# Side-chain changes in a minibinder against polynucleotide kinase

The target was polynucleotide kinase.

Target sequence: MKPFEKKKIALDFDDTFTLNPTMWHHIVDLMIIEGDFDVRFVTFRYPTDNNSDIEFWANELDIKVIYCGGVQKAQVCAENGWTPDVWIDDMPILIPMKQQLQGMILGIEKNEGKP

Starting binder sequence: SKKEEKALDVLFAALTYNGLPSSPEEIYDRFEEIFKAVGKEVYRDKDGNLVIKLGGLTLEIDVKEIHKAMKKAKAENDMKAILKALEKYTKVTN

Here is the predicted structure of the unmutated complex.
């Protein structure tokens, strides 16, 4: 029998969860209970900020928080040994690691639109 | 434009990829490090702007104003204000 590893969801807090906390509460509950997902808040915030709001909700949802401290989110998640499968984030440019960012810079020279 | 939006997004990521810069000189250093490493033309003009040639665009960045906006954004916990500042204080020309 193969061990089944839960899919990991990185959920942003500011301008994502906070736009409708009641709705997101229900969604996260469904993700955990019915979807068998491993959900965490992953935020650009510093652990030294005033984080009482996100900590309150993390406790209500029984999920962990990863504080990225102004560092690209994928890098911090990897350093925490927790690599998300799904990102729910309103500012996805904060996710890619440095090497991925350099690849995105090179990609801008390509004509991505129709002629 | 869509290319301009992508350019501003990568500027924002370059600015923040390893924590917020603490000085204007750190801003210069990060942009120079990231963009020069992938072969982009980067230089400082006589007015203290940082100039980056990217995808046929010329990006003229007012580093002093970006630094001011970053300090305010950190104090107010408003990271989107940095992107708005990049839009405002980066002159984009073809």
């Amino acid at each position: 029998m193969k061990p089944f590893e839960k899919k990991k969801i990185a959920l942003d807090f500011d301008d994502t969860f906070t736009l409708n906390p009641t709705m997101w509460h229900h969604i996260v509950d469904l993700m955990i209970i019915e979807g068998d997902f491993d959900v965490r808040f992953v935020t650009f915030r510093y652990p030294t900020d005033n984080n009482s709001d996100i900590e309150f909700w993390a406790n209500e949802l029984d999920i962990k928080v990863i504080y990225c401290g102004g560092v690209q989110k994928a890098q911090v998640c990897a350093e925490n040994g927790w690599t998300p499968d799904v990102w729910i984030d309103d500012m996805p440019i904060l996710i890619p690691m440095k090497q991925q960012l350099q690849g995105m810079i090179l990609g801008i020279e390509k004509n991505e639109g129709k002629p | 434009s869509k290319k301009e939006e992508k350019a501003l997004d990568v500027l924002f990521a370059a600015l923040t990829y390893n924590g917020l810069p603490s000085s204007p000189e750190e801003i210069y250093d990060r942009f120079e490090e990231i963009f020069k490493a992938v072969g982009k033309e980067v230089y400082r003009d006589k007015d203290g702007n940082l100039v980056i040639k990217l995808g046929g665009l010329t990006l003229e960045i007012d580093v002093k104003e970006i630094h001011k906006a970053m300090k305010k954004a950190k104090a107010e916990n408003d990271m989107k204000a940095i992107l708005k500042a990049l839009e405002k204080y980066t002159k984009v020309t073809n």

All structures and binding outcomes here were computed predictions, not laboratory measurements.

## Lys6Asn + Phe35Arg

In the binder's first helix, Lys6 touched target Ile108 and formed a salt bridge with Glu112; Phe35, in the second, lay against target Ile105. The variant came out behind the starting design in the prediction. It could not be placed reliably on the target, perhaps because arginine brought charge to a hydrophobic patch or because the bridge was removed.

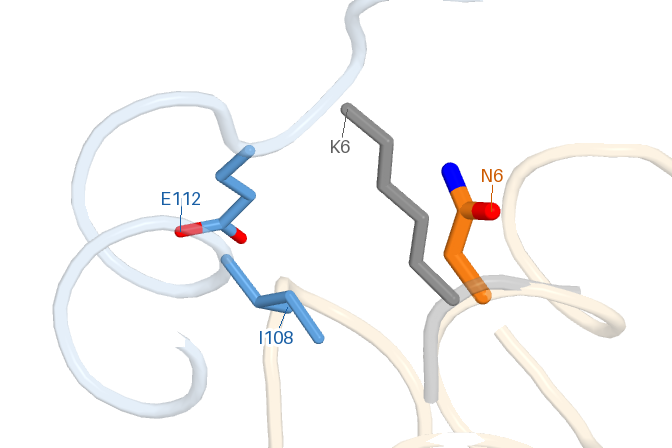
Lys6Asn with target Ile108 and Glu112; close-ups show old side chains gray, new ones orange and target residues blue. Only one of the repeated predictions is pictured each time, with dashes for its possible hydrogen bonds; the text goes by what most predictions agree on, which may be fewer bonds.

## Asp9Lys + Val10Leu

Along the first helix, Asp9 touched target Ile93, and Val10 met target Leu101, Met104, Ile105 and Ile108. Predicted affinity was higher, making this the running best. Lys9 kept the Ile93 contact, while Leu10 rested on Met104 and Ile105. Leucine may have fitted this nonpolar surface better, although neither mutation was tested alone.

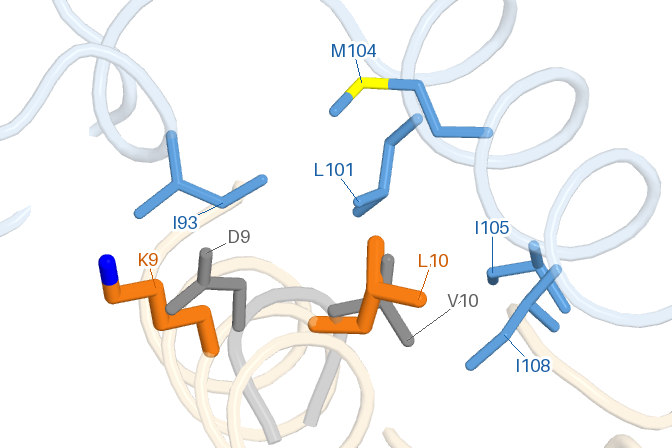
Asp9Lys + Val10Leu with target Ile93, Met104 and Ile105.

## Glu33Asn + Leu83Val

Second-helix Glu33 formed a salt bridge with target Lys98, and fourth-helix Leu83 touched target Met91. The pair was predicted to be very harmful. No dependable binding arrangement emerged; losing the charge pair or shortening the hydrophobic side chain could have been responsible.

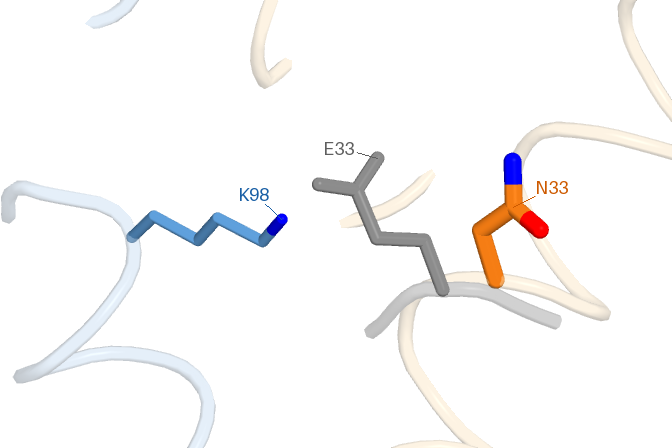
Glu33Asn with target Lys98.

## Met79Ile

Met79, in the fourth helix, lay against target Phe44 and Tyr46. Isoleucine was predicted to be harmless but no improvement, so the running best stayed. It retained the Phe44 contact, suggesting that another nonpolar side chain could serve here.

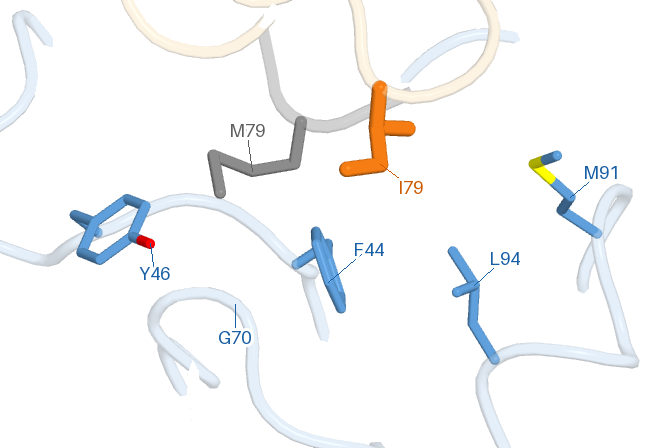
Met79Ile with target Phe44 and Tyr46.

## Leu54Phe + Met79Ala

This variant enlarged Leu54, a second-strand residue touching target Ile108, and shortened Met79 beside target Phe44 and Tyr46. Predicted binding hardly changed, and neither mutation was kept. Phe54 additionally reached target Ile105, while Ala79 still met Phe44. Either both positions were tolerant or their effects cancelled.

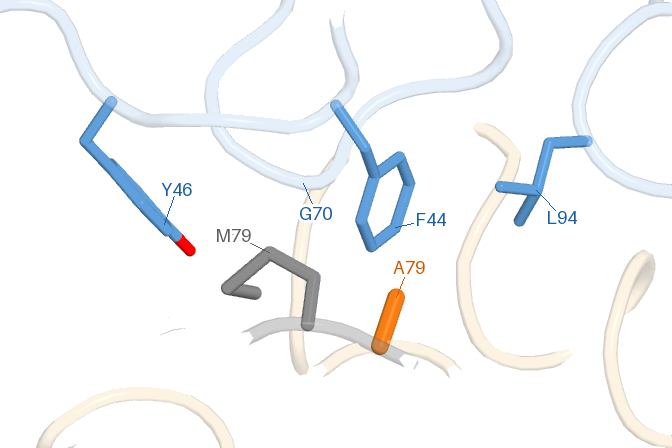
Met79Ala with target Phe44 and Tyr46.

## Lys9Arg + Lys80Met

Binder Lys9 touched target Ile93. Fourth-helix Lys80 formed salt bridges with target Asp12, Asp15 and Asp90, hydrogen-bonded to the Asp14 backbone and touched Met91. The variant came out about level in the prediction and was set aside. Arg9 kept Ile93 and Met80 kept only Met91. The bridges may have been worth little, since pairing charges means stripping water from them.

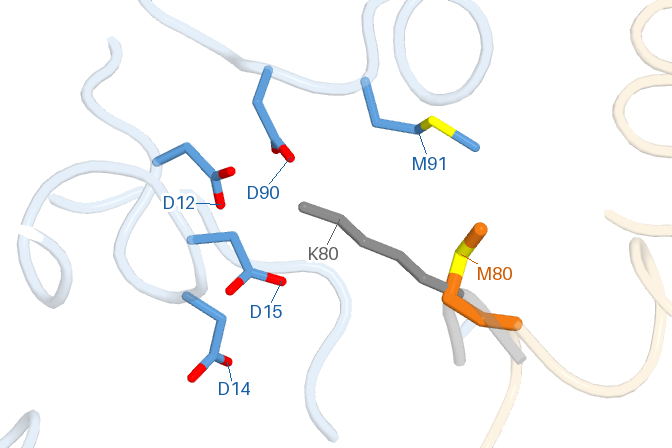
Lys80Met with target Asp12, Asp15, Asp90 and Met91.

## Asn77Gly

From a binder loop, Asn77 touched target Arg45 and hydrogen-bonded to Asn51 and the Tyr46 backbone. Removing its side chain was predicted to be harmless, though the change was not adopted. Glycine merely grazed target Asp49, so those polar contacts were apparently dispensable.

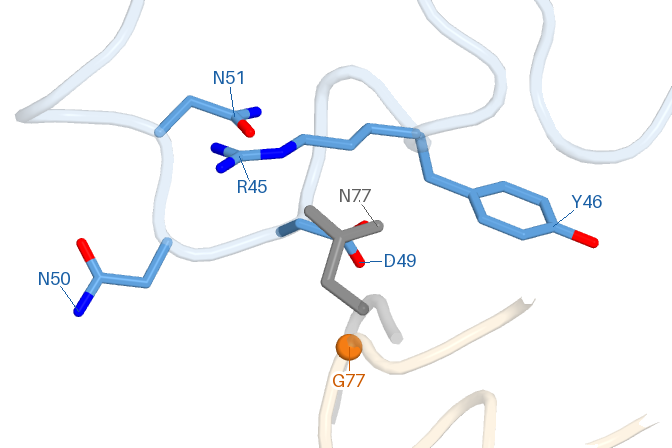
Asn77Gly with target Arg45, Tyr46, Asp49 and Asn51.

## Leu10Val + Ala13Ile

In the first helix, Leu10 met target Met104 and Ile105, and Ala13 met target Leu101. The pair was predicted to weaken binding. Yet Val10 added Leu101, and Ile13 also reached target Ile93, Pro96 and Met104. Wider contact did not ensure a better fit, possibly because these beta-branched residues suit helices less well.

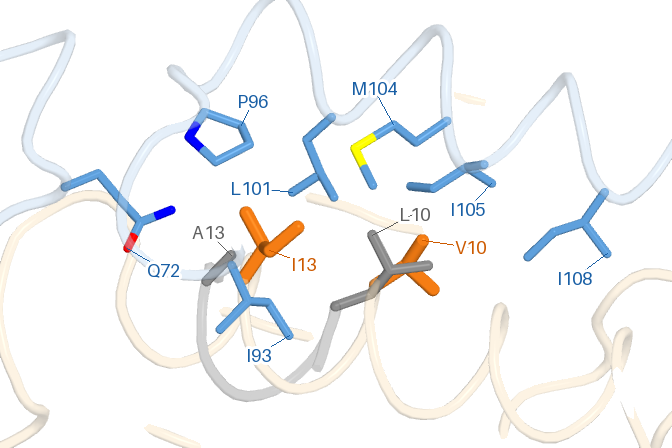
Leu10Val + Ala13Ile with target Ile93, Pro96, Leu101, Met104 and Ile105.

## Phe12Ala + Gly19Ser

First-helix Phe12 nestled against target Phe44, Met91 and Leu94, while loop residue Gly19 skimmed target Gly69, Gly70 and Val71. Predicted affinity was lower. Ala12 had no lasting contact, and Ser19 only brushed Val71. Uncovering the hydrophobic patch was a plausible cause, though serine may also have constrained the loop.

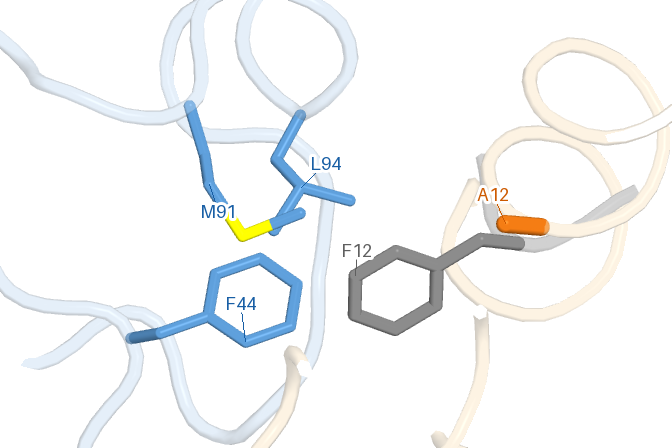
Phe12Ala with target Phe44, Met91 and Leu94.

## Lys74Arg

Third-helix Lys74 leaned on target Tyr46. Arginine was predicted to strengthen binding and entered the running best. It kept that contact and formed a salt bridge with target Asp49. Lysine had made this bridge in the starting design, so the advantage may have lain in how arginine's broad, flat end fitted between ring and carboxylate.

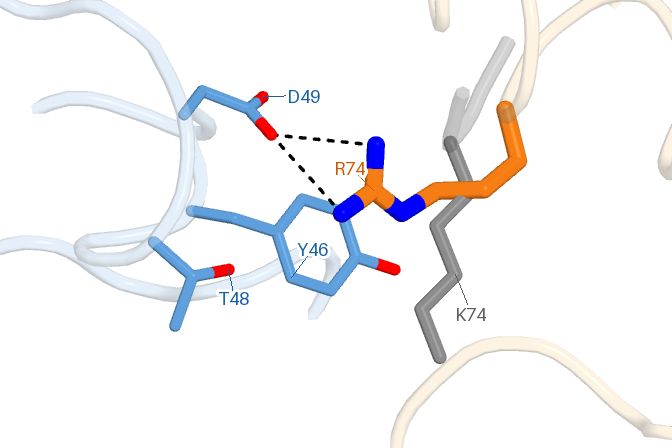
Lys74Arg with target Tyr46 and Asp49.

## Lys6Leu + Pro24Glu

Binder Lys6 touched target Ile108, whereas second-helix Pro24 had no regular target partner. Predicted affinity was essentially unchanged, and the running best stood. Leu6 preserved the contact and Glu24 gained none, suggesting that position 6 did not need its charge.

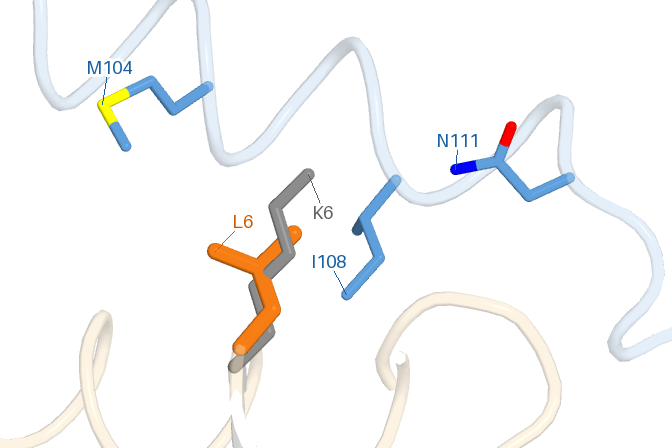
Lys6Leu with target Met104, Ile108 and Asn111.

## Lys6Glu + Val38Leu

Binder Lys6 lay on target Ile108, and second-helix Val38 sat among target Gln102, Ile105 and Leu106. The variant came out far behind in the prediction. Its placement was too uncertain to assign contacts. Glutamate might have repelled target Glu112, or leucine might have overfilled valine's space.

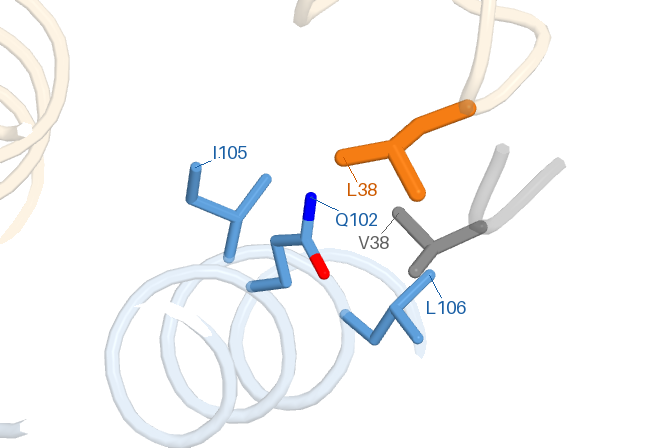
Val38Leu with target Gln102, Ile105 and Leu106.

## Leu20Phe + Arg30Asn

Loop residue Leu20 only brushed target Tyr46 and Gly70, and second-helix Arg30 made no consistent contact. Together the mutations were predicted to be helpful, giving a new running best. Phe20 settled against target Phe44, Tyr46 and Gly70, with a backbone hydrogen bond to Tyr46. Nearby, binder Thr16 gained a hydrogen bond to target Gly70, and binder Tyr17 to target Lys98 and Gln102. The ring may have anchored the loop in an aromatic patch, although an indirect effect of Asn30, still without a partner, remained possible.

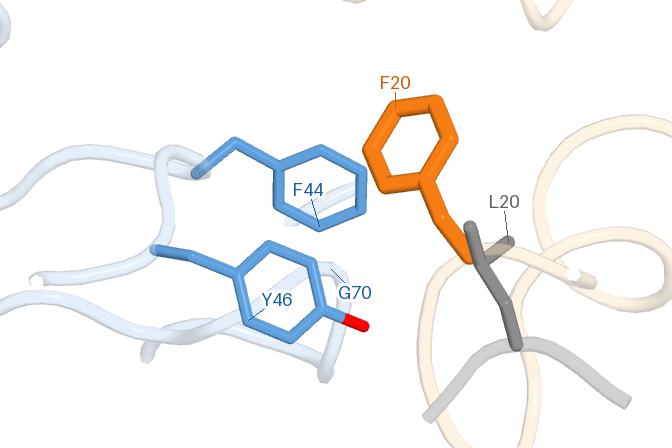
Leu20Phe with target Phe44, Tyr46 and Gly70.

## Gly19Gln + Phe20Ile

Binder Gly19 lightly touched target Tyr46 and Gly69 to Val71, beside Phe20 in the aromatic patch. Predicted affinity was much lower with both replaced. Neither new residue held a target contact, and binder Thr16 switched its hydrogen bonding from target Gly70 to Gln72. The loop probably needed the ring, glycine's flexibility or both.

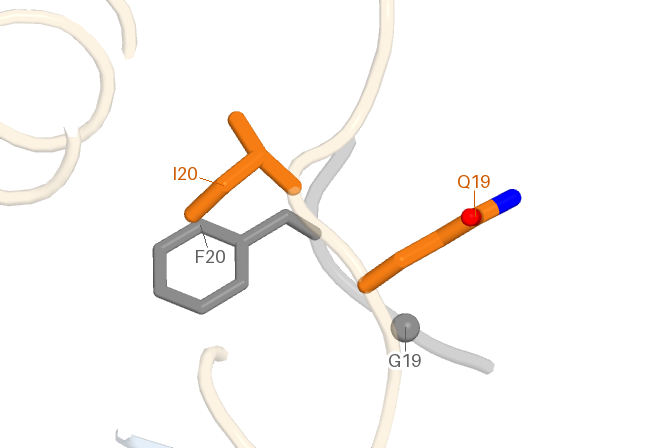
Gly19Gln + Phe20Ile, with the old binder laid onto the new pose.

## Ala7Leu + Leu83Ile

First-helix Ala7 grazed target Ile108, and binder Leu83 by now lacked a stable contact. The pair was predicted to weaken binding greatly. Leu7 still only grazed Ile108 and Ile83 met target Met91, but binder Phe20 lost target Phe44 and Gly70. Altered packing within the binder may have displaced that loop.

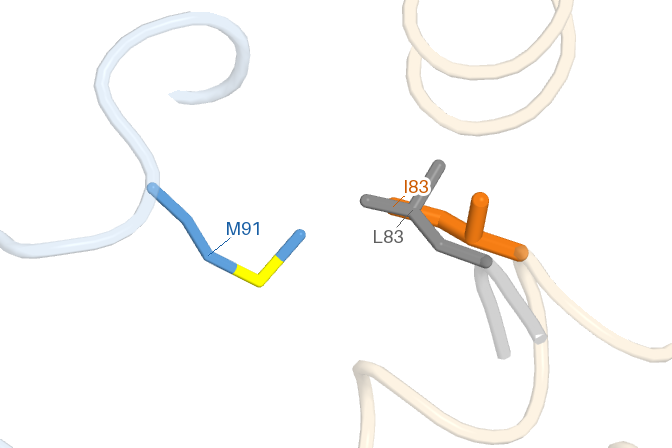
Leu83Ile with target Met91.

## Gly55Tyr + Asn77Gln

In the binder's loops, the Gly55 backbone hydrogen-bonded to target Glu109, and Asn77 to target Arg45. This combination was predicted to be very harmful. Tyr55 touched target Ile108 and Glu109 and bonded to the Ile105 backbone, while Gln77 made only glancing contacts. Binder Thr16 and Tyr17 lost their bonds to target Gly70 and Lys98, hinting that added bulk shifted the interface.

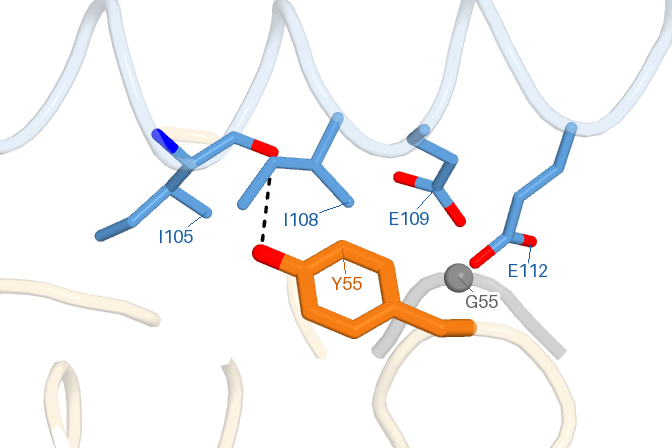
Gly55Tyr with target Ile105, Ile108 and Glu109.

## Val63Thr + Ala75Lys

Neither Val63 nor Ala75, both in the third helix, consistently touched the target. The variant came out ahead in the prediction and became the running best. The new residues also lacked target partners, so contacts did not explain the gain.

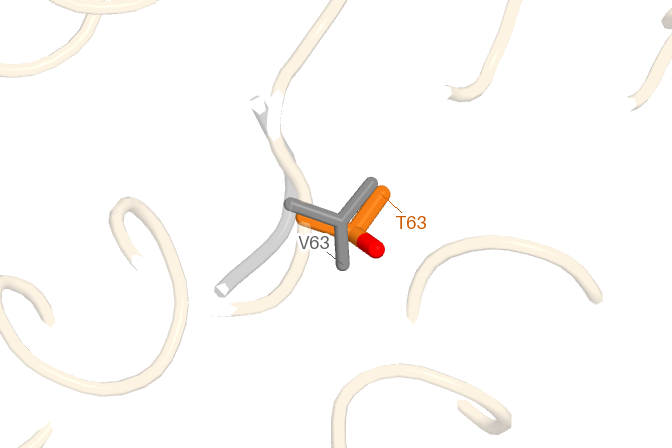
Val63Thr, with no target residue close enough to draw.

## Ala37Gly + Lys53Arg

Second-helix Ala37 rested on target Gln102, and second-strand Lys53 skimmed target Glu109. The prediction put this variant behind. Gly37 scarcely reached Gln102, Arg53 only brushed target Glu109 and Glu112, and binder Tyr17 lost its bond to Gln102. Glycine may have removed useful packing or loosened the helix.

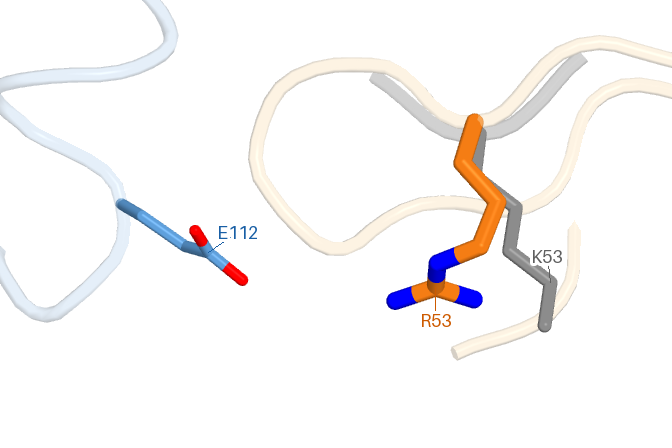
Lys53Arg with target Glu112.

## Leu10Val + Arg74Lys

Binder Leu10 touched target Met104, Ile105 and Ile108, while binder Arg74 met target Tyr46 and bridged to Asp49. With both starting residues restored, predicted affinity was far lower. Val10 and Lys74 kept the same partners, so the contacts did not account for the loss; a poorer fit was one possibility.

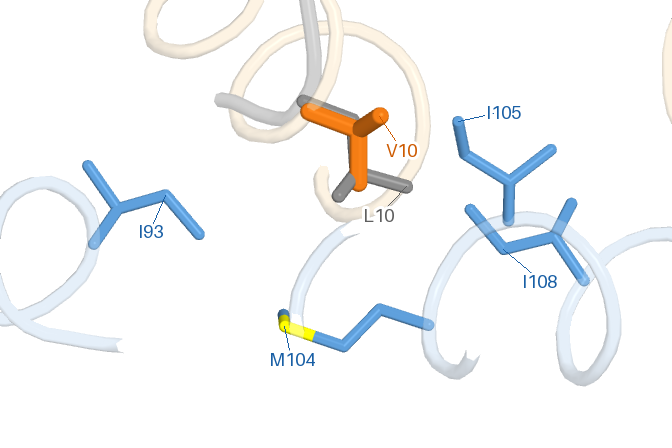
Leu10Val with target Met104, Ile105 and Ile108.

## Asp9Lys + Val10Leu + Leu20Phe + Arg30Asn + Val63Thr + Lys74Arg + Ala75Lys

The overall best design carried these mutations and came out far ahead of the start in the prediction, with a confidently modelled interface.

Final sequence: SKKEEKALKLLFAALTYNGFPSSPEEIYDNFEEIFKAVGKEVYRDKDGNLVIKLGGLTLEIDTKEIHKAMKKARKENDMKAILKALEKYTKVTN

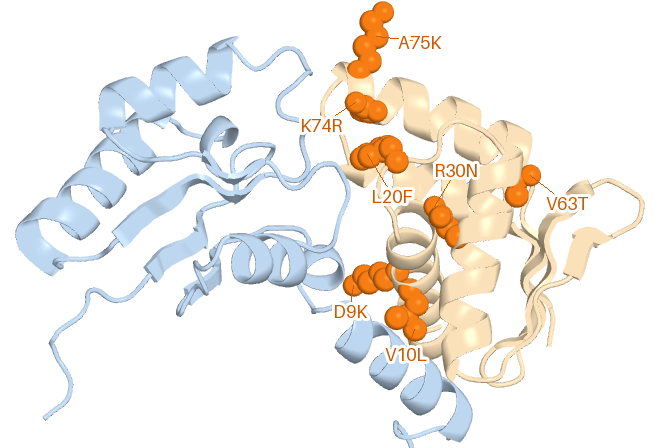
The final complex, with the target pale blue, the binder pale orange and mutated side chains as orange spheres.

## What this target wanted from a binder

The predictions favored hydrophobic coverage of the target helix from Leu101 to Ile108, supplied by binder Leu10, Ala13, Ile34, Phe35, Val38 and Leu54. They also favored aromatic rings at binder positions 12, against target Met91 and Leu94, and 20, against target Phe44 and Tyr46. Arginine at binder position 74, beside target Tyr46 and Asp49, was the only gain traced to a single mutation; the other preferences were inferred from pairs and contacts.

Binder positions 77, 79 and 80 tolerated some substitutions. The predictions disfavored variants that removed those aromatic rings or the charge of binder Glu33, put arginine at 35 or glycine at 37, or enlarged binder Ala7, Ala13, Gly19, Val38 or Gly55, even when the larger residue made new contacts.